The target is ribosomal protein YlxQ from Bacillales.

Target sequence: MKPNQWMSLLGLANRARKIISGEELVVKEIRSGRAKLVLLSADASANTAKKVTDKCNSFSIPYKLVENRNLLGQSIGKEARVVVAVLDAGFANKLKQVLD

Starting nanobody sequence: EVQLVESGGGVVQPGGSLRLSCAASGFTGNDYVEYWYRQAAGIERELIASIHDEGYPLYVKSVKGRFTISRDNSENTMYLQMNSLRAEDTGLYYCAKARMSGGGGGGGGGNSRYYWGQGTLVTVSS

Backbone model:
Amino acid sequence: MKPNQWMSLLGLANRARKIISGEELVVKEIRSGRAKLVLLSADASANTAKKVTDKCNSFSIPYKLVENRNLLGQSIGKEARVVVAVLDAGFANKLKQVLD
Amino acid sequence: EVQLVESGGGVVQPGGSLRLSCAASGFTGNDYVEYWYRQAAGIERELIASIHDEGYPLYVKSVKGRFTISRDNSENTMYLQMNSLRAEDTGLYYCAKARMSGGGGGGGGGNSRYYWGQGTLVTVSS
């Protein structure tokens, strides 16, 4: 586990207003092509996991797994979040480098 | 007194296959997520796959299409079928299990304790 690297980057992206969270909003950004990377918690429900990964695949948007919803929410100063979209290619590229 | 025990590791040639098992005991309830992690020498442990209590698997990109996670609830055992193995898959493989309490309205503040096995070694070499 690489503590804090991806969380710090995501926090910066959030402060720059380049992050959207919430299943419905993330799917909207996937469909529009504005999402450049999706982070999905590995503890997502089956329904959420299927919906998000299917949309990412259909629209050729990359996604990366993070361990759980609490770490994802903490990284952006919020309560638990199951999914977020990164809307900036620069942040997305850096996040992909530190995430598998 | 919960316990996770991995097995099935070994030495295999590139292109080969292995099936890992993670036997769970002592866990109560059904609101857990189960994970596979791996750790190559000199590198931090990395998540590679998870499976929700309803059986939907998630994979990181480097293993998707080659590895399959599954679960046999009647045996309290999770599996990782590894096909098309490569040298970079060499490492110590851990299973982990955590209760899903953060998004579902549990009373404990949202954080889950992770339980870990001791690991099983996979070596891919010619």

All structures and outcomes here are computed, and none has been confirmed by experiment.

The first round makes two substitutions in the binder, H52V and L58F, and comes out far behind the starting design in the prediction. Both sit in CDR2, where His52 rests against the target's Ser45 and Leu58 against its Leu40, Ala42, Ala49 and Leu65. The variant cannot be placed reliably on the target, and neither change can be blamed individually. The starting design remains the reference, the best design so far.

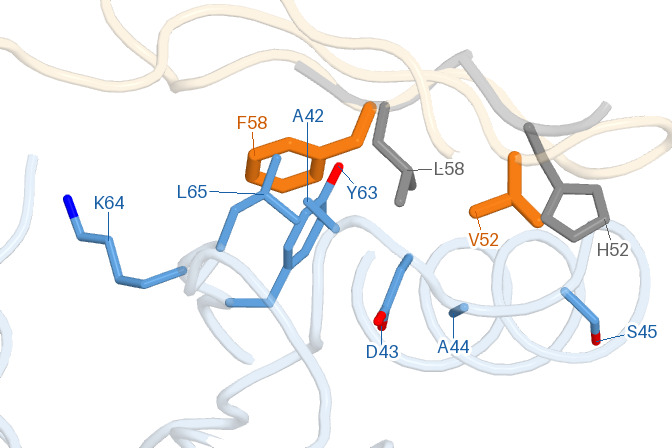
L58F and H52V are laid onto the earlier pose, with old side chains gray, new ones orange and target residues, including Ala42, Ser45 and Leu65, blue. Each close-up shows one of several predicted models, with close polar atoms joined by dashes; the text goes by what most predictions agree on, which may be fewer bonds.

Round two pairs H52F with Y56D, and computed binding drops sharply. In CDR2, Tyr56 lies along a target helix, touching Ala46, Ala49 and Lys50 and hydrogen bonding to Thr53. A short, charged aspartate would probably cover that surface poorly, but the variant has no dependable pose, and Phe52 may share the responsibility.

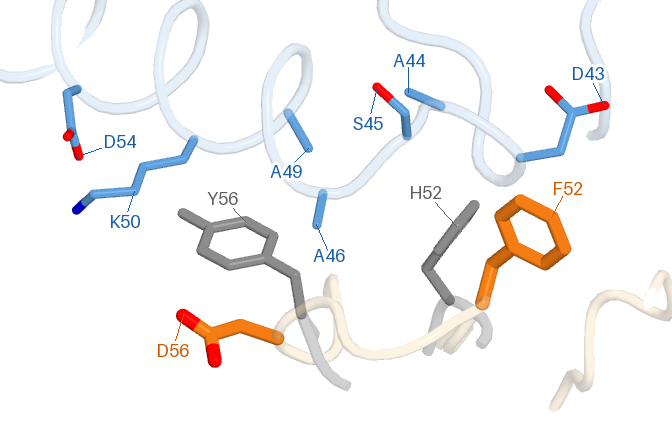
Y56D and H52F are shown with the target's Ser45, Ala46, Ala49 and Lys50.

With Y56R and G102T, the nanobody is much less likely to bind, by the model. Arginine exchanges the ring on the helix for a flexible, positive chain near the target's Lys50, while Gly102 in CDR3 only grazes the target's Arg69. Position 56 is the likelier cause, though the substitutions are not separated and no convincing complex emerges.

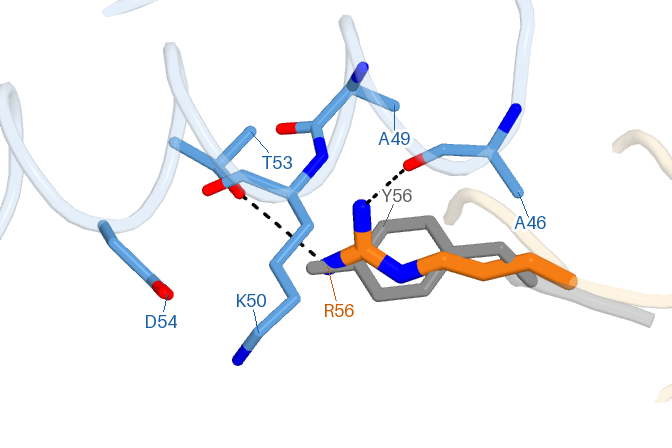
Y56R appears beside target residues Ala46, Ala49, Lys50 and Thr53.

Next come V33K and E54V, which send computed binding far down. In the reference, Val33 of CDR1 sits against the target's Asp43, and Glu54 of CDR2 brushes its Ala46. Lysine might be expected to pair with that aspartate, yet the variant finds no reliable placement. A nearby opposite charge is evidently not enough to carry this pair.

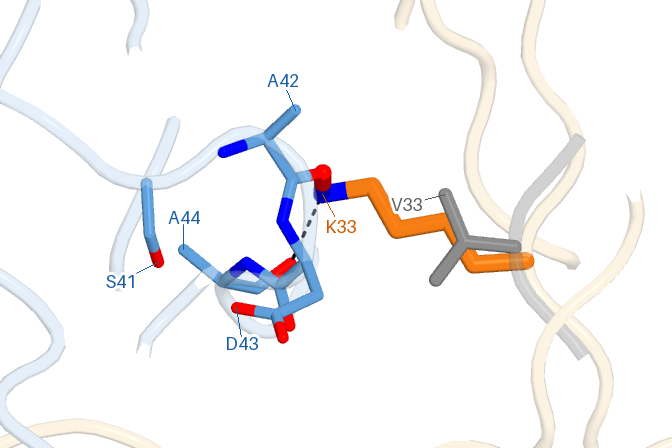
V33K is drawn with the target loop residues Ala42, Asp43 and Ala44.

Round five, L58Y with M100N, falls far behind in the prediction. The binder's Leu58 occupies a nonpolar patch, whereas Met100 in CDR3 hardly reaches the target's Asp43 and Arg69. Tyrosine may be too bulky for the leucine's place, but with two changes and an uncertain pose, that remains an inference.

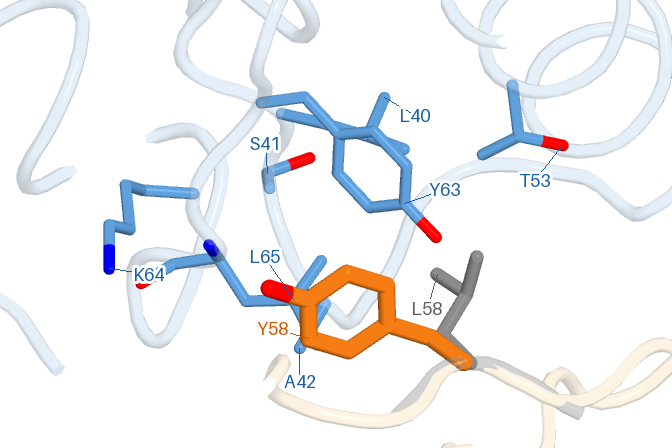
L58Y is laid onto the earlier pose among the target's Leu40, Ala42, Tyr63 and Leu65.

Round six tries Y56F alone, and computed binding goes up. Phe56 keeps the contacts with the target's Ala46, Ala49 and Lys50 and gives up the hydrogen bond to Thr53. The useful part of the tyrosine therefore seems to be its ring, which suits alanine methyl groups and the hydrocarbon stretch of a lysine. This variant becomes the reference.

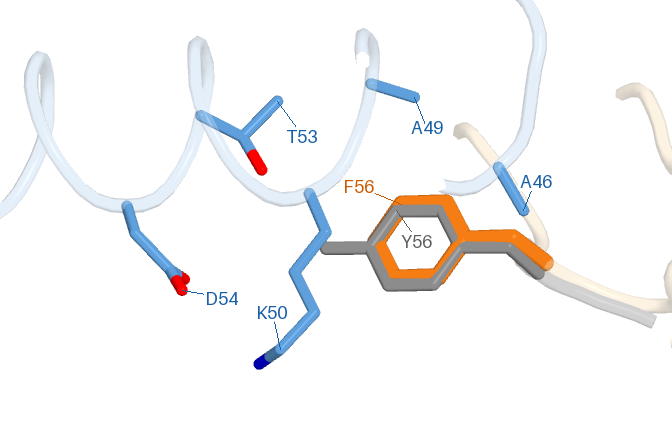
Y56F is shown against the target's Ala46, Ala49, Lys50 and Thr53.

F56L, at the same position, leaves the design far behind in the prediction. Phenylalanine spans three residues of the target helix, while the leucine variant has no trustworthy pose. Both side chains are hydrophobic, so the difference probably lies in the broad, flat face of the ring.

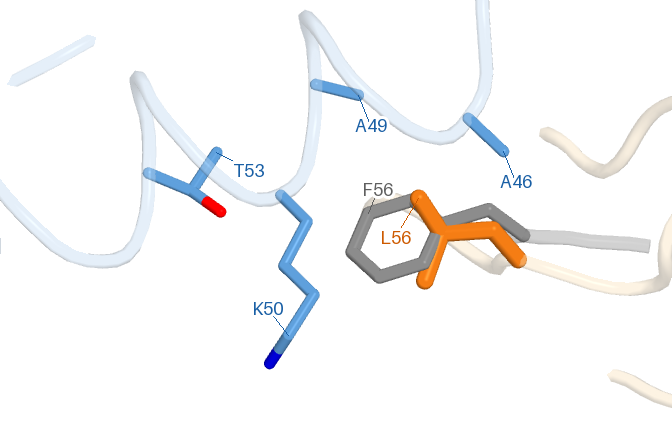
F56L appears with Ala46, Ala49, Lys50 and Thr53 of the target.

In round eight, H52W makes binding much less likely, by the model. In the current reference, His52 hydrogen bonds to the backbone of the target's Ala44 and nestles against Ser45 and Ala46. Tryptophan's double ring may not fit so close to the target's main chain, although the modelled complex is too uncertain to show a clash.

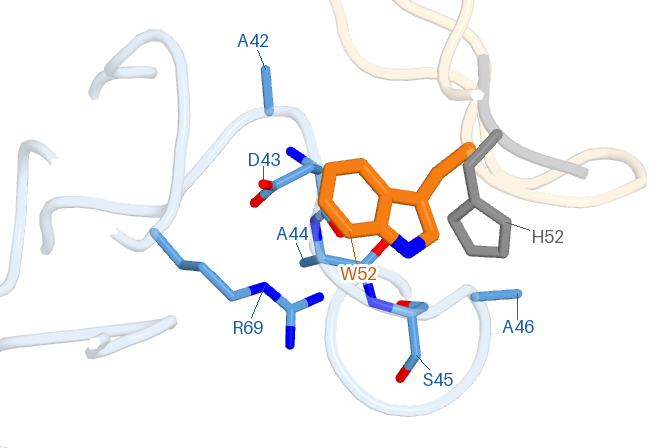
H52W is laid onto the earlier pose beside the target's Ala44, Ser45 and Ala46.

Combining V33L with S101L lowers computed binding. Leu33 meets the target's Asp43 just as valine does, and in CDR3, Leu101 makes no lasting contact where serine skims the target's Arg69 and Asn70. Elsewhere, the framework's Leu47 gains contact with the target's Leu65, and the binder's Ser50 stops packing against Ala42. The interface seems to shift, but these contacts do not reveal which substitution is costly.

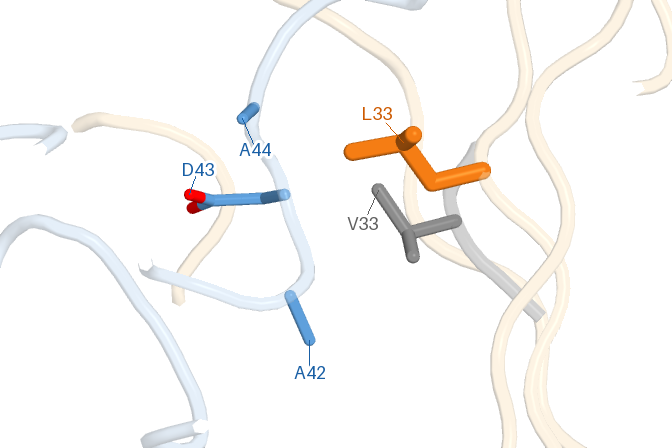
V33L is drawn next to target residues Ala42, Asp43 and Ala44.

Round ten introduces F56V, and the variant comes out far behind in the prediction, with no settled position on the target. Valine is short and branches near the backbone, so it probably cannot cover the target's Ala46, Ala49 and Lys50 as phenylalanine does. Together with the leucine result, this points to a need for an aromatic ring.

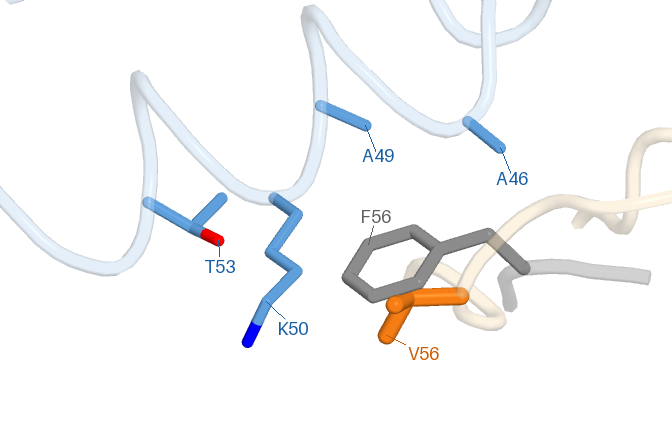
F56V is shown facing the target's Ala46, Ala49, Lys50 and Thr53.

With Y35K in CDR1, computed binding falls steeply. Tyr35 makes only glancing contact with the target's Ala42, Asp43 and Glu67 in the reference, so its contacts do not explain why the variant lacks a reliable pose. The ring may help shape the nanobody's own binding face, a job lysine would do poorly.

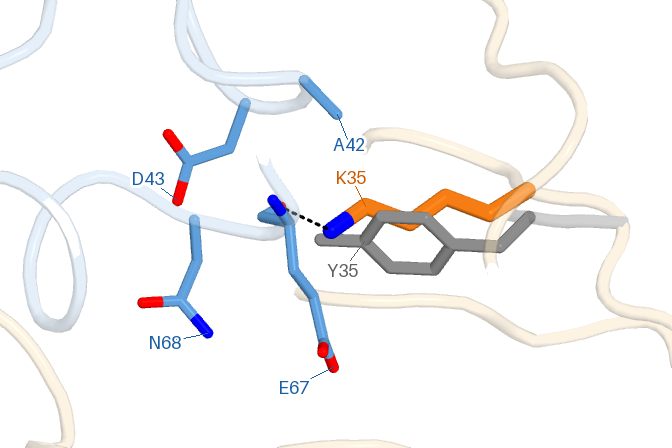
Y35K appears near Ala42, Asp43, Glu67 and Asn68 of the target.

Round twelve joins H52N to L58W, and by the model the result is far less likely to bind. Asparagine shrinks the side chain beside the target's Ala44, while tryptophan greatly enlarges the one facing its Leu40, Ala42, Ala49 and Leu65. No credible complex is predicted, and this round alone cannot divide the loss between them.

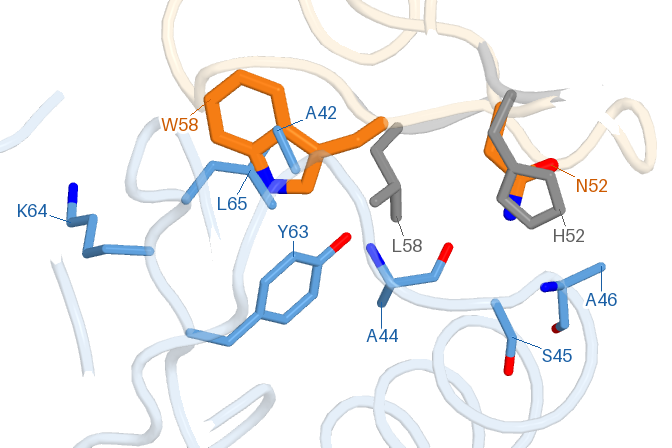
L58W and H52N are laid onto the earlier pose with the target's Ala42, Ala44, Ser45 and Leu65.

The single substitution S50V puts the design far behind in the prediction. In the reference, Ser50 of CDR2 sits against the target's Ala42 and hydrogen bonds to its backbone. Valine removes the hydroxyl and adds bulk, and either could explain why the variant has no well-defined placement.

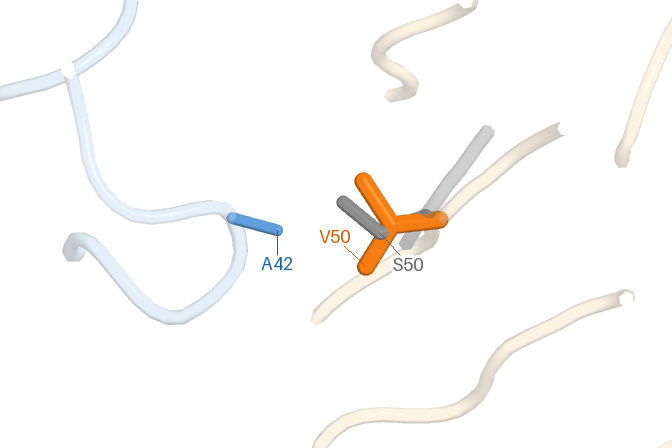
S50V is drawn with the target's Ala42.

When L58N and N111L are made together, computed binding goes down a long way. Asparagine is close to leucine in size but would bring a polar amide to the nonpolar patch around the target's Leu40 and Leu65. Asn111 in CDR3 only just reaches the target's Asn70, so position 58 is the stronger suspect, though there is no dependable pose to check.

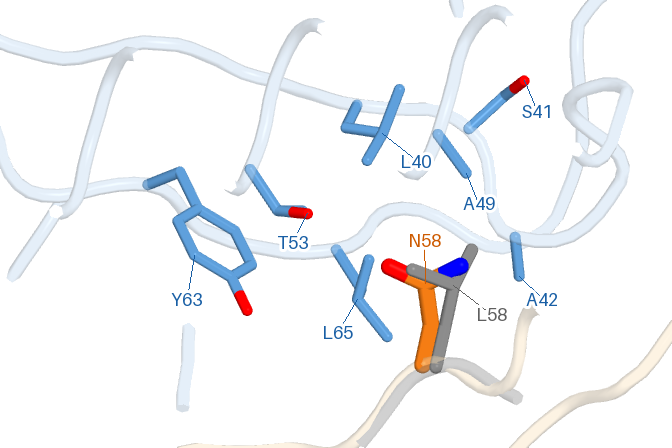
L58N is shown among target residues Leu40, Ala42, Ala49 and Leu65.

Round fifteen makes H52N by itself and comes out far ahead in the prediction. Asn52 keeps the hydrogen bond to the backbone of the target's Ala44 without histidine's packing on Ser45 and Ala46. The binder's Tyr35 now lies against the target's Glu67 and hydrogen bonds to its backbone, and the binder's Leu47 meets Leu65. Meanwhile, its Ser50 and Leu58 let go of the target's Ala42. A smaller polar residue may allow the nanobody to settle differently. The result also implicates L58W in the loss in round twelve. The reference now carries Y56F and H52N.

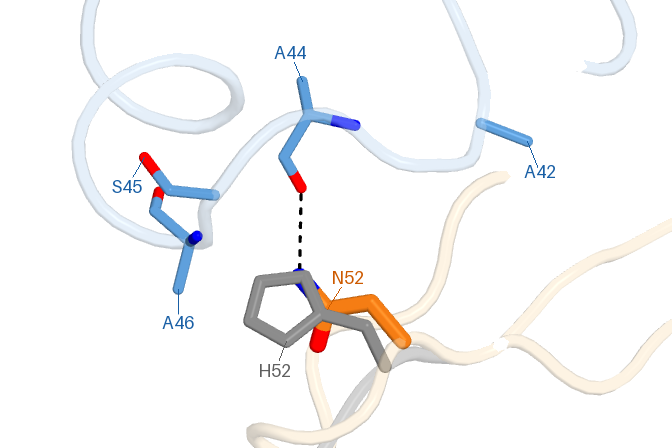
H52N appears beside the target's Ala42, Ala44, Ser45 and Ala46.

M100Y in CDR3 makes the nanobody less likely to bind, by the model. Tyr100 retains methionine's contact with the target's Asp43 and adds packing and a hydrogen bond with Arg69. The binder's Ser50 and Leu58 return to Ala42, but its Tyr35, Leu47 and Ser101 lose their packing on the target's Glu67, Leu65 and Arg69, respectively. The local gain appears to undo part of the arrangement that came with Asn52.

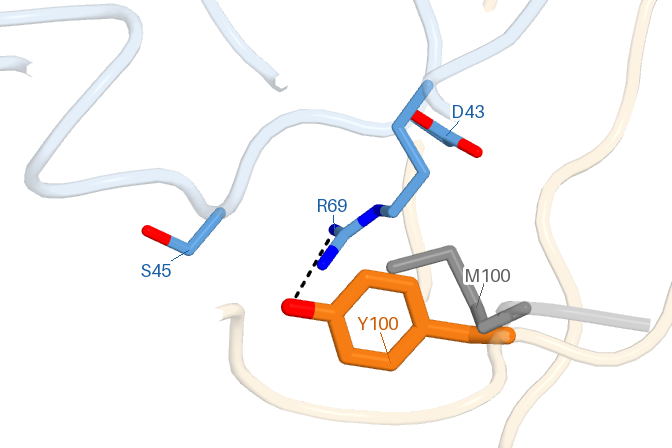
M100Y is drawn with Asp43, Ser45 and Arg69 of the target.

Round seventeen tests L58F on its own, and computed binding plunges. Leu58 fits against the target's Leu40, Ala49 and Leu65, whereas the phenylalanine variant cannot be placed with confidence. This patch seems to have little room for a rigid ring, which agrees with the earlier pairs that put aromatic residues here.

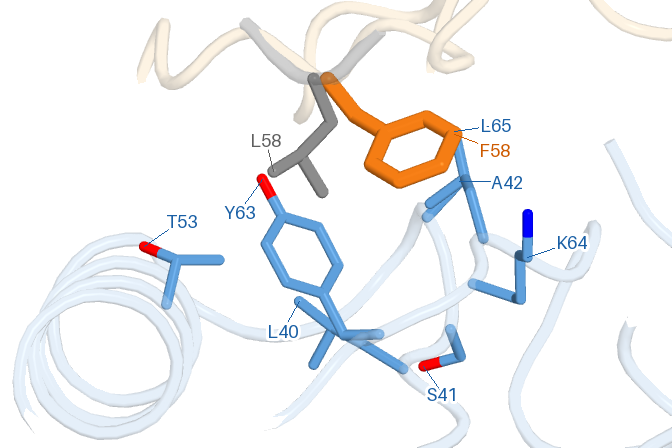
L58F is laid onto the earlier pose near the target's Leu40, Ala42, Tyr63 and Leu65.

Two CDR3 substitutions, M100V and S112P, together come out ahead in the prediction. Val100 only skims the target's Asp43 and Arg69, where methionine leans on Asp43. Pro112 trades serine's hydrogen bond to the target's Asn70 for packing against Asn68 and Asn70. Proline may also stiffen the loop, but neither change can take the credit alone. Both pass into the reference.

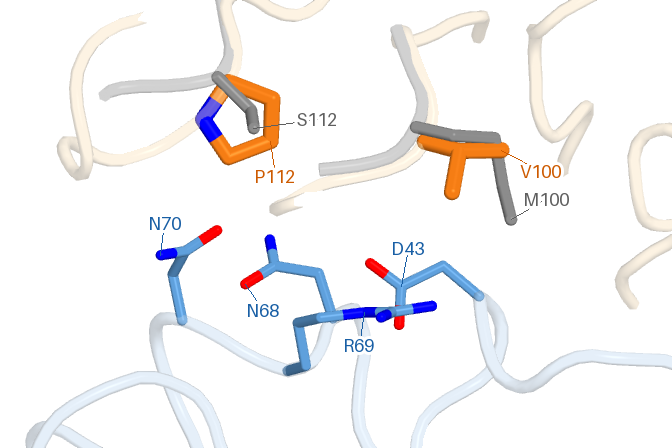
S112P and M100V are shown with target residues Asp43, Asn68, Arg69 and Asn70.

With L58G, computed binding goes down. Glycine gives up leucine's packing on the target's Leu40, Ala49 and Leu65, leaving a faint touch on Leu65, and the binder's Ser101 loses contact with the target's Arg69. The setback is smaller than with phenylalanine, which suggests that this site tolerates a gap better than crowding. Leu58 stays.

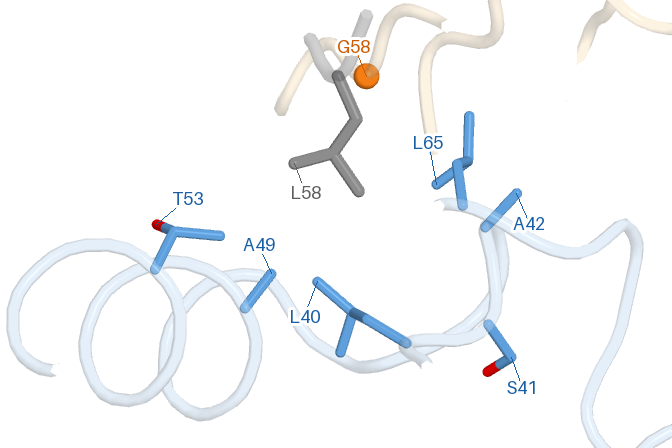
L58G appears among the target's Leu40, Ala42, Ala49 and Leu65.

The best design overall is the one from round eighteen, which carries H52N, Y56F, M100V and S112P and stands far ahead of the start in the prediction, with a confidently modelled interface.

Final nanobody sequence: EVQLVESGGGVVQPGGSLRLSCAASGFTGNDYVEYWYRQAAGIERELIASINDEGFPLYVKSVKGRFTISRDNSENTMYLQMNSLRAEDTGLYYCAKARVSGGGGGGGGGNPRYYWGQGTLVTVSS

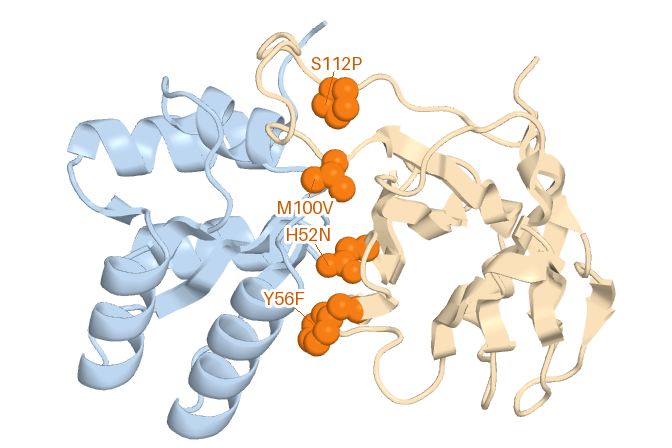
The whole final complex is shown with the target pale blue, the binder pale orange and the side chains that differ from the start as orange spheres.

Against YlxQ, the predictions favor a closely fitted CDR2. Position 56 does best with phenylalanine, whose ring covers the target's Ala46, Ala49 and Lys50. Position 58 favors leucine, a medium-sized aliphatic side chain, against the target's Leu40, Ala49 and Leu65. Position 52 favors asparagine, compact and able to hydrogen bond to the backbone of the target's Ala44.

Around that core, the favored design holds Val33 against the target's Asp43, and Tyr35, Tyr37 and Leu47 around its Glu67. The framework also reaches the target's Asp100 through Val60 and Ser62, and its Tyr63 through Lys64. In CDR3, Ser101, Asn111, Pro112 and Tyr114 engage the target's Asn68, Arg69, Asn70 and Gln74. Most of these supporting contacts are not tested singly, and the possible repulsion between the binder's Glu46 and the target's Asp100 is unexplored.

The predictions argue against leucine or valine at binder position 56, aromatic rings or glycine at 58, tryptophan at 52, lysine in place of Tyr35 and valine in place of Ser50. They also disfavor tyrosine at 100, where added local contacts come with lost packing elsewhere on the interface.